Side-chain edits in a minibinder against a DUF4296 protein

The target is a DUF4296 domain-containing protein from a Saprospiraceae bacterium, and the sequence used may be just one domain of it.

Target sequence: MKLLPVFILIALSLWQPGCSEPPPNPCVESLRQRDSILLARADSLLRLRDTLPGETYLSNLEQMRAEEQRLFLDVQECDFGKDLASYNYWYRGRLKFPGKLRQELYRLKPEMEER

The site is mostly helical. It combines basic side chains (R65, R92, K96, R102, K109) with aromatic ones (F72, Y87, Y91, Y106) and the glutamines Q69 and Q76. The 86-residue binder meets it with helix 1, helix 2 and the loop between them.

Starting binder: NEEEKMLAALEKLRKKLEAPIDAFPEPDADEIKLVKKIVVVKYAIDDAILEMQINELPLEEAIALYKKGEKLAEEAEEVLEEAAKQ

All structures and outcomes here are computed, and none has experimental support. Each variant is made from, and compared with, the best design so far, called the template. Unless marked otherwise, residues numbered below 60 are the binder's and higher ones are the target's.

1. The complex with the binder bearing I21Y is predicted to be far looser than with the template. I21, in helix 1, rests against target K96, whereas the tyrosine variant cannot be placed reliably. The ring may be too bulky for this spot.

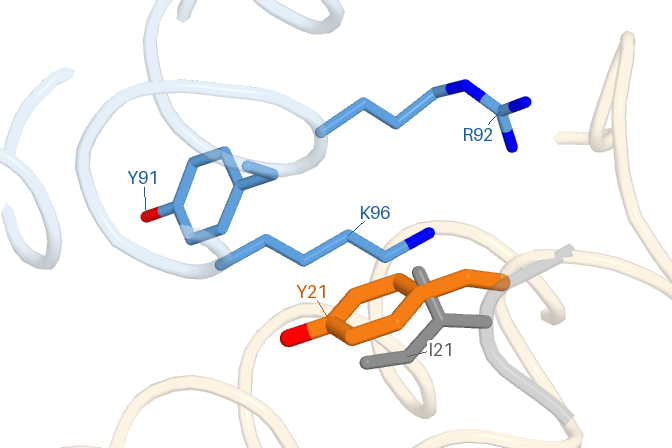
I21Y near target Y91, R92 and K96, with the old side chain gray, the new one orange and target residues blue. The close-ups each come from a single predicted structure, whose polar contacts are dashed; the text goes by what most predictions agree on, which may be fewer bonds.

2. The modelled interface after P25G/V39I is about as stable as before. In the loop, P25 makes a backbone hydrogen bond to target R92, which glycine only grazes. In helix 2, isoleucine meets target Y91 and L95 just as valine does. Both edits may be mild, or they may cancel.

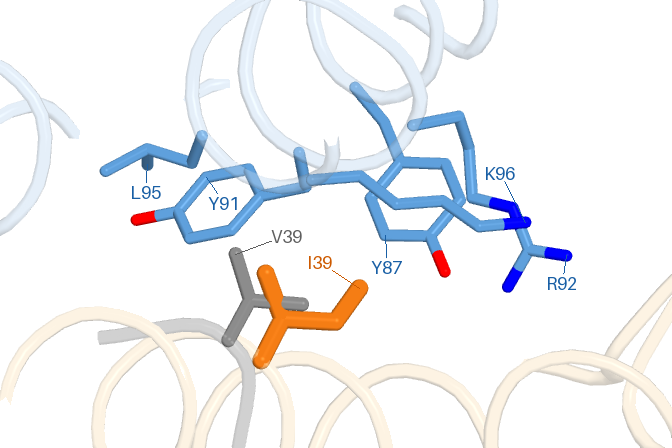
V39I with target Y87, Y91, R92, L95 and K96.

3. The V39A variant is predicted to bind more tightly than the template. Alanine keeps the contact with target Y91 and gives up L95. Further along helix 2, L50 reaches target R65, while D47 loses its salt bridge to R102. A smaller side chain perhaps lets the helix settle better, although the contacts alone do not explain the gain. V39A is carried forward.

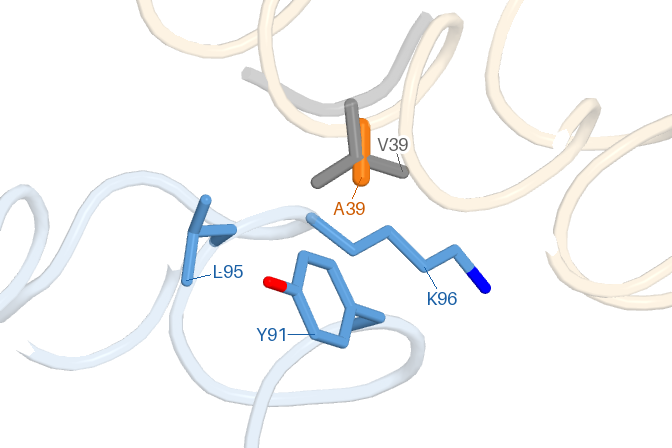
V39A beside target Y91, L95 and K96.

4. For P27M/E51S, the computation gives weaker binding. Methionine trades the loop proline's contacts with target L84 and Y87 for R92, and serine in helix 2 cannot keep the E51 salt bridge to R65. The D22 salt bridge to R92 also goes. Either edit could be responsible.

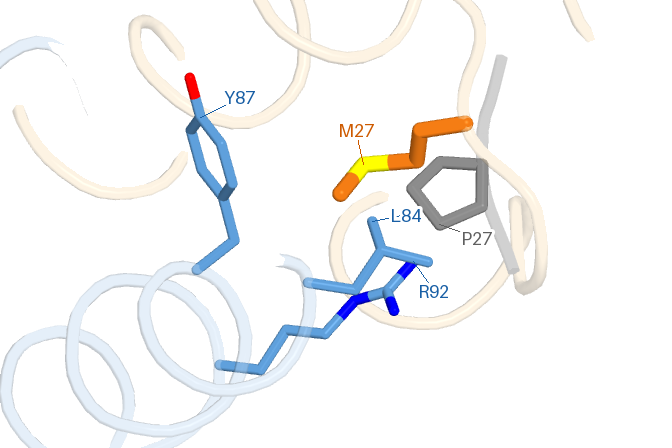
P27M with target L84, Y87 and R92.

5. P27V is predicted to reduce binding. Valine still touches target L84 but leaves Y87, and the D22 salt bridge to R92 disappears again. Both replacements for P27 lose Y87, which suggests that proline shapes the loop and offers a ring well suited to the tyrosine.

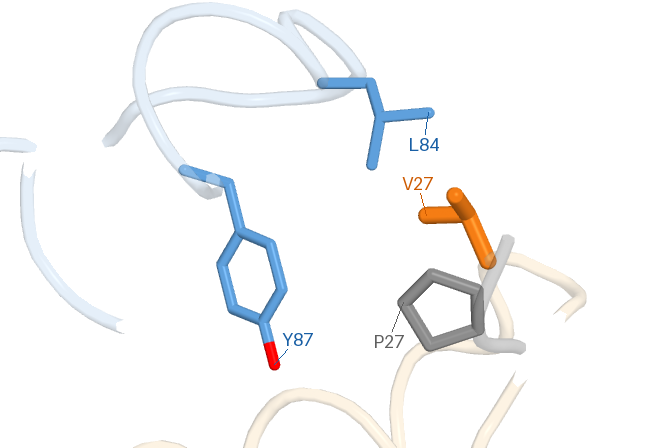
P27V beside target L84 and Y87.

6. Against the template, P25Y ranks far lower for predicted binding. P25 only brushes target R92 in this template, and tyrosine finds no lasting partner. The binder moves, losing the I21 contact with K96 and the hydrogen bonds from D46 to Y106 and D47 to Q69. Since glycine was tolerated in variant 2, bulk is a likelier problem than loss of proline.

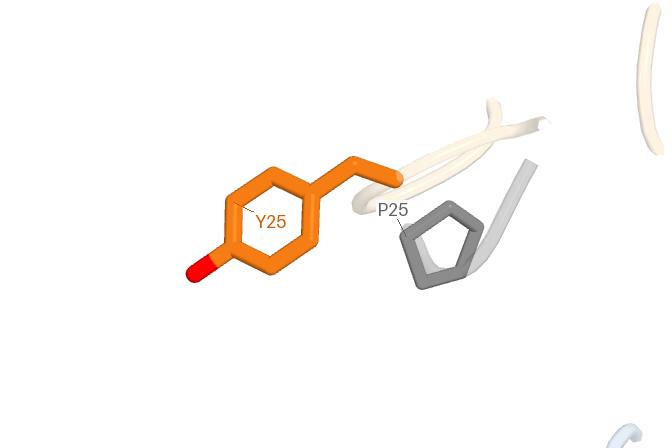
P25Y, with the old binder laid onto the new pose and no target residue near enough to draw.

7. The complex with the binder bearing V40I/D47E is expected to be tighter than with the template. Both positions lie in helix 2. Isoleucine keeps valine's contact with target Q76 and adds Y91. Glutamate keeps the R65 salt bridge and Q69 hydrogen bond, and also pairs with R102. Each side chain gains a carbon and, apparently, useful reach, but this variant cannot divide the credit. Both edits enter the template.

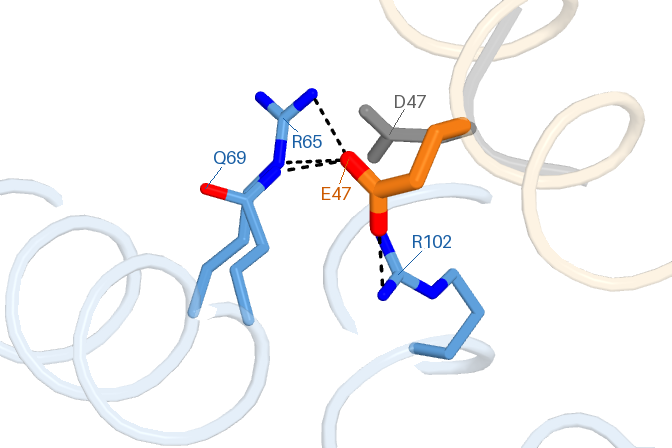
D47E among target R65, Q69 and R102.

8. With I21Y on the updated template, the modelled interface is much less stable. I21 now lies against target R92 and K96 and makes a backbone hydrogen bond to R92. Tyrosine retains only K96, and neighbouring D22 loses its salt bridge to R92. The ring seems to disturb the surrounding contacts as well as its own.

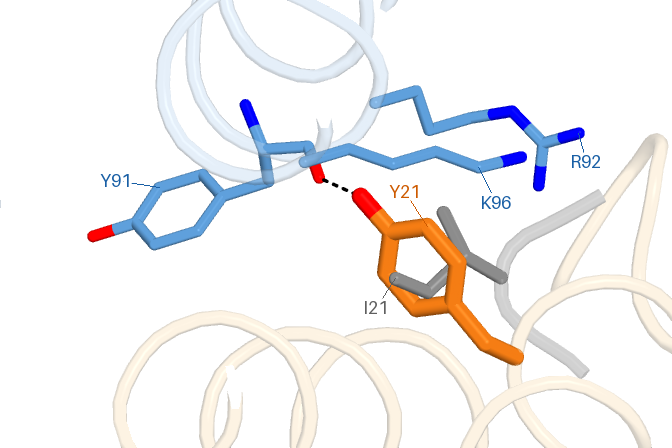
I21Y with target Y91, R92 and K96.

9. The E18P variant is predicted to bind far less tightly than the template. E18 sits in helix 1 against target K96, and with proline no dependable binding arrangement emerges. Proline lacks the amide hydrogen that helical hydrogen bonding needs, so it probably distorts the helix.

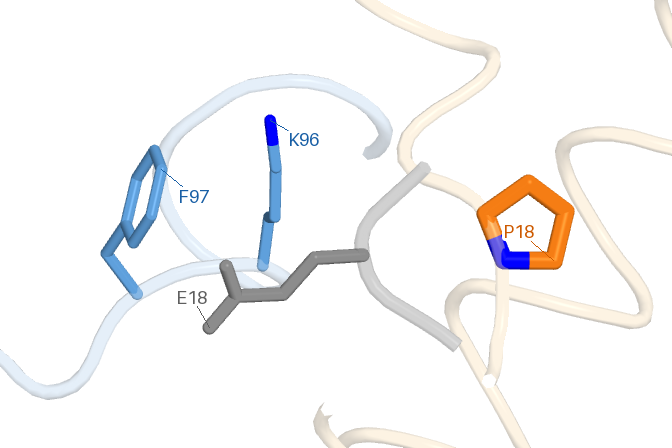
E18P near target K96 and F97, with the variant laid onto the earlier design's pose.

10. Computed binding for I21F is much weaker. Phenylalanine touches target Y91 as well as R92 and K96, yet the backbone hydrogen bond to R92 is lost, as are the D22 salt bridge and the E18 contact with K96. Phenylalanine has no hydroxyl, so the aromatic ring itself is the likely trouble at position 21.

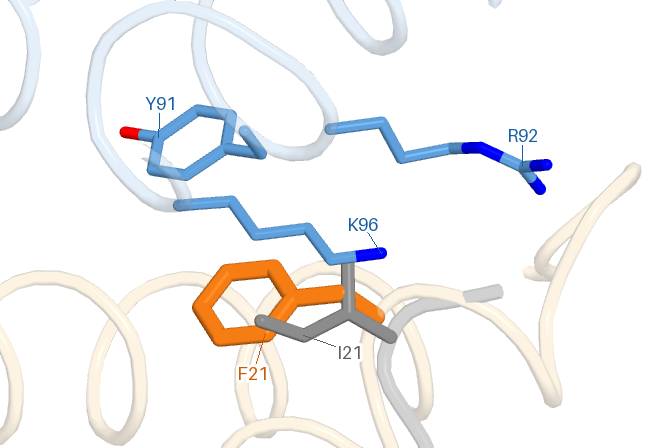
I21F against target Y91, R92 and K96.

11. Y43N/L50Y is predicted to do little to binding. In helix 2, asparagine keeps the Y43 contact with target F72 and adds a hydrogen bond to Q69. Tyrosine at 50 keeps R65 and L105 and gives up Y106, but hydrogen-bonds to target E62. D46 loses its backbone hydrogen bond to Y106. Gains and losses may balance, and the template stays.

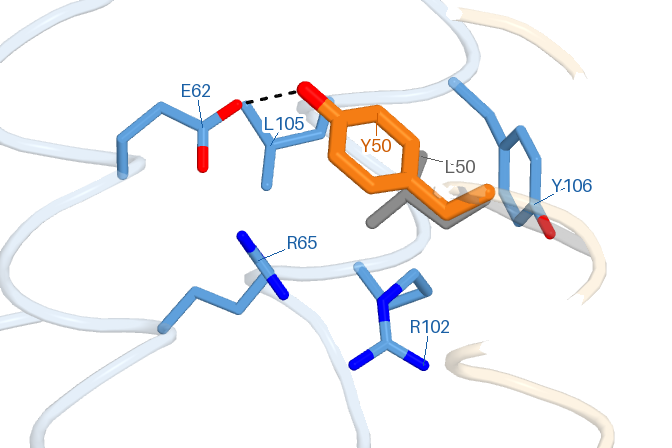
L50Y with target E62, R65, R102, L105 and Y106.

12. Against the template, E18Q ranks higher for predicted binding. Glutamine keeps the contact with target K96 and hydrogen-bonds to the Y91 backbone, plausibly because its amide can donate where a carboxylate cannot. The binder repositions, and R14 in helix 1 now bonds to the K96 backbone and lies against F97 and P98. This appears to outweigh the loss of I21 side-chain contacts with R92 and K96 and of the D22 salt bridge to R92. E18Q is carried forward.

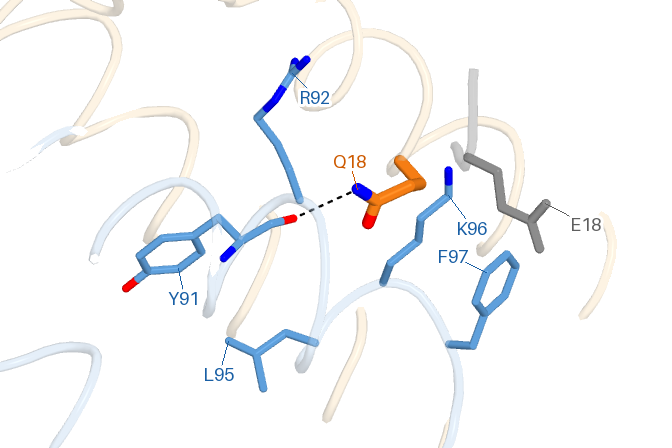
E18Q with target Y91, R92, L95, K96 and F97.

13. The complex with the binder bearing E47D is expected to be looser than with the template. Aspartate still pairs with target R65 and R102, but nearby contacts fade: D46 and Q53 with Y106, and L50 with K109. The shorter acid may hold its salt bridges only by pulling helix 2 out of position. This reversal suggests that D47E contributed in variant 7.

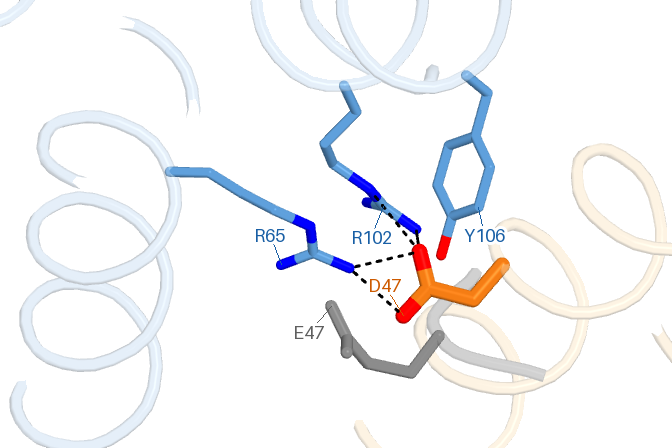
E47D with target R65, R102 and Y106.

14. The modelled interface after E47R/E51A is far less stable. Arginine forfeits the salt bridges to target R65 and R102 and merely touches Q69, while distant R14 loses its contacts. Position 51 has no lasting partner before or after, so a positive charge beside two arginines is the likelier cause, though the edits are not tested separately.

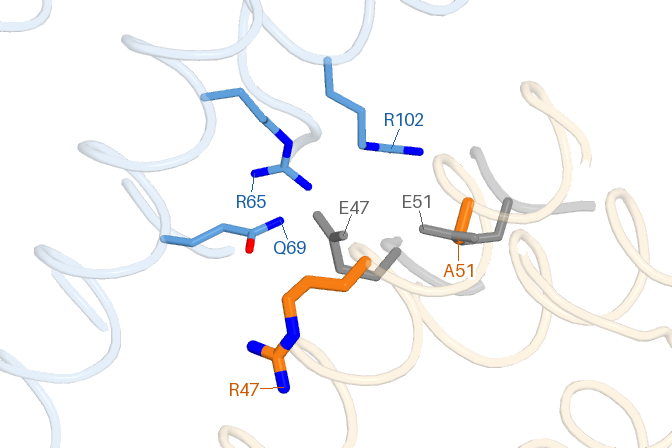
E47R/E51A with target R65, Q69 and R102.

15. The R14I variant is predicted to bind far less tightly than the template. Arginine reaches the target K96 backbone, F97 and P98, whereas isoleucine holds on to none of them. Q18 also loses its hydrogen bond to Y91. A long hydrogen-bond donor seems necessary to anchor helix 1 here.

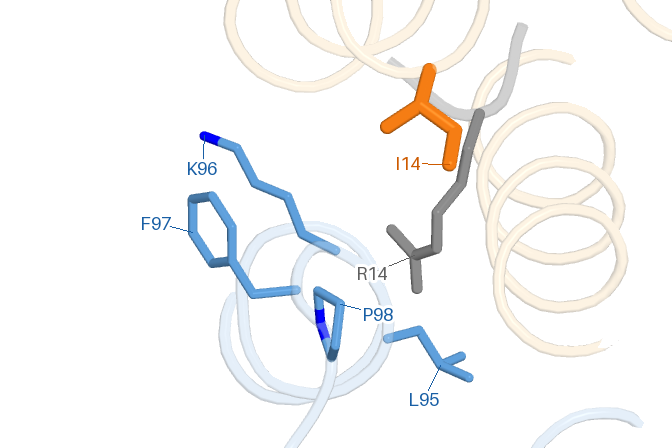
R14I near target L95, K96, F97 and P98.

16. For L50V, the computation gives weaker binding. Leucine spans target R65, L105, Y106 and K109, but valine reaches only L105 and Y106, and D46 loses its backbone hydrogen bond to Y106. Since the variant with tyrosine held its ground, the position probably needs a side chain longer than valine.

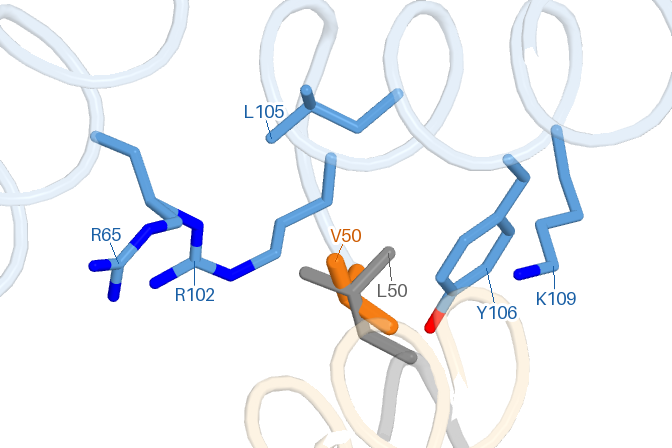
L50V among target R65, R102, L105, Y106 and K109.

17. A39P/E47W is predicted to reduce binding sharply. In the template A39 touches target Y91 and E47 pairs with R65 and R102, but the variant cannot be positioned with any certainty. Proline could kink helix 2, and tryptophan replaces a needed charge with bulk. Either might suffice.

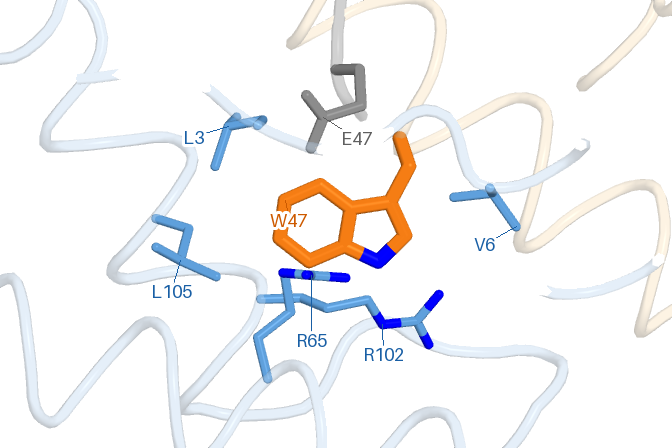
E47W with target residues L3, V6, R65, R102 and L105.

18. Against the template, K36V ranks far lower for predicted binding. From helix 2, lysine hydrogen-bonds to the backbone of target Q76 and C78 and lies along Q76 and Y91. Valine keeps only Y91, and R14 again loses its contacts. Lysine's long stem and terminal amine probably help fix the orientation of the whole binder.

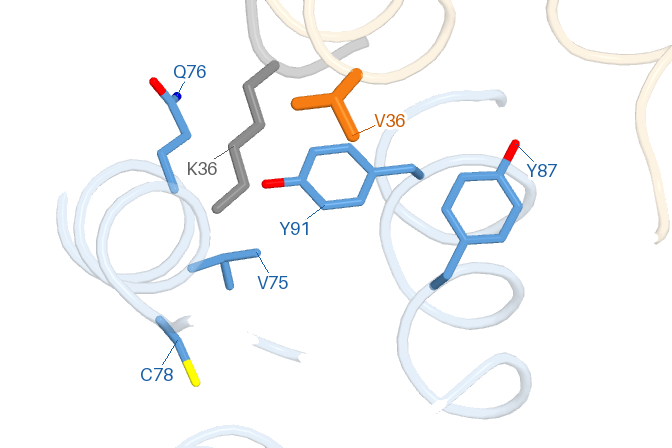
K36V with target V75, Q76, C78, Y87 and Y91.

The best design overall is variant 12, which carries E18Q/V39A/V40I/D47E. It is predicted to bind far better than the starting design, with a confidently modelled interface.

Final binder: NEEEKMLAALEKLRKKLQAPIDAFPEPDADEIKLVKKIAIVKYAIDEAILEMQINELPLEEAIALYKKGEKLAEEAEEVLEEAAKQ

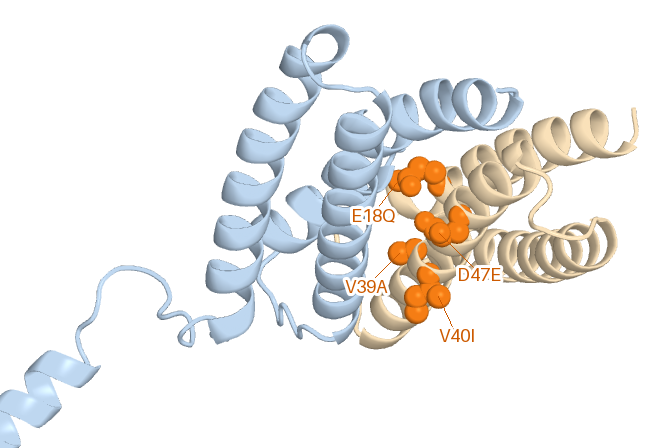
The final complex, with the target pale blue, the binder pale orange and side chains that differ from the start as orange spheres.

The predictions favor a binder that offers hydrogen-bond donors to the target's backbone: arginine at 14 for K96, glutamine at 18 for Y91, and lysine at 36 for Q76 and C78. Around target Y87 and Y91 they favor compact nonpolar side chains, namely isoleucine at 21, proline at 27 and alanine at 39. Isoleucine at 40 is compatible, though never tested alone. Along helix 2, they favor glutamate at 47 between target R65 and R102, and a side chain with leucine's reach at 50, against L105 and Y106.

They disfavor aromatic rings at 21, tyrosine at 25, proline within the helices, a shorter or positive side chain at 47, and short branched replacements at 14, 36 and 50.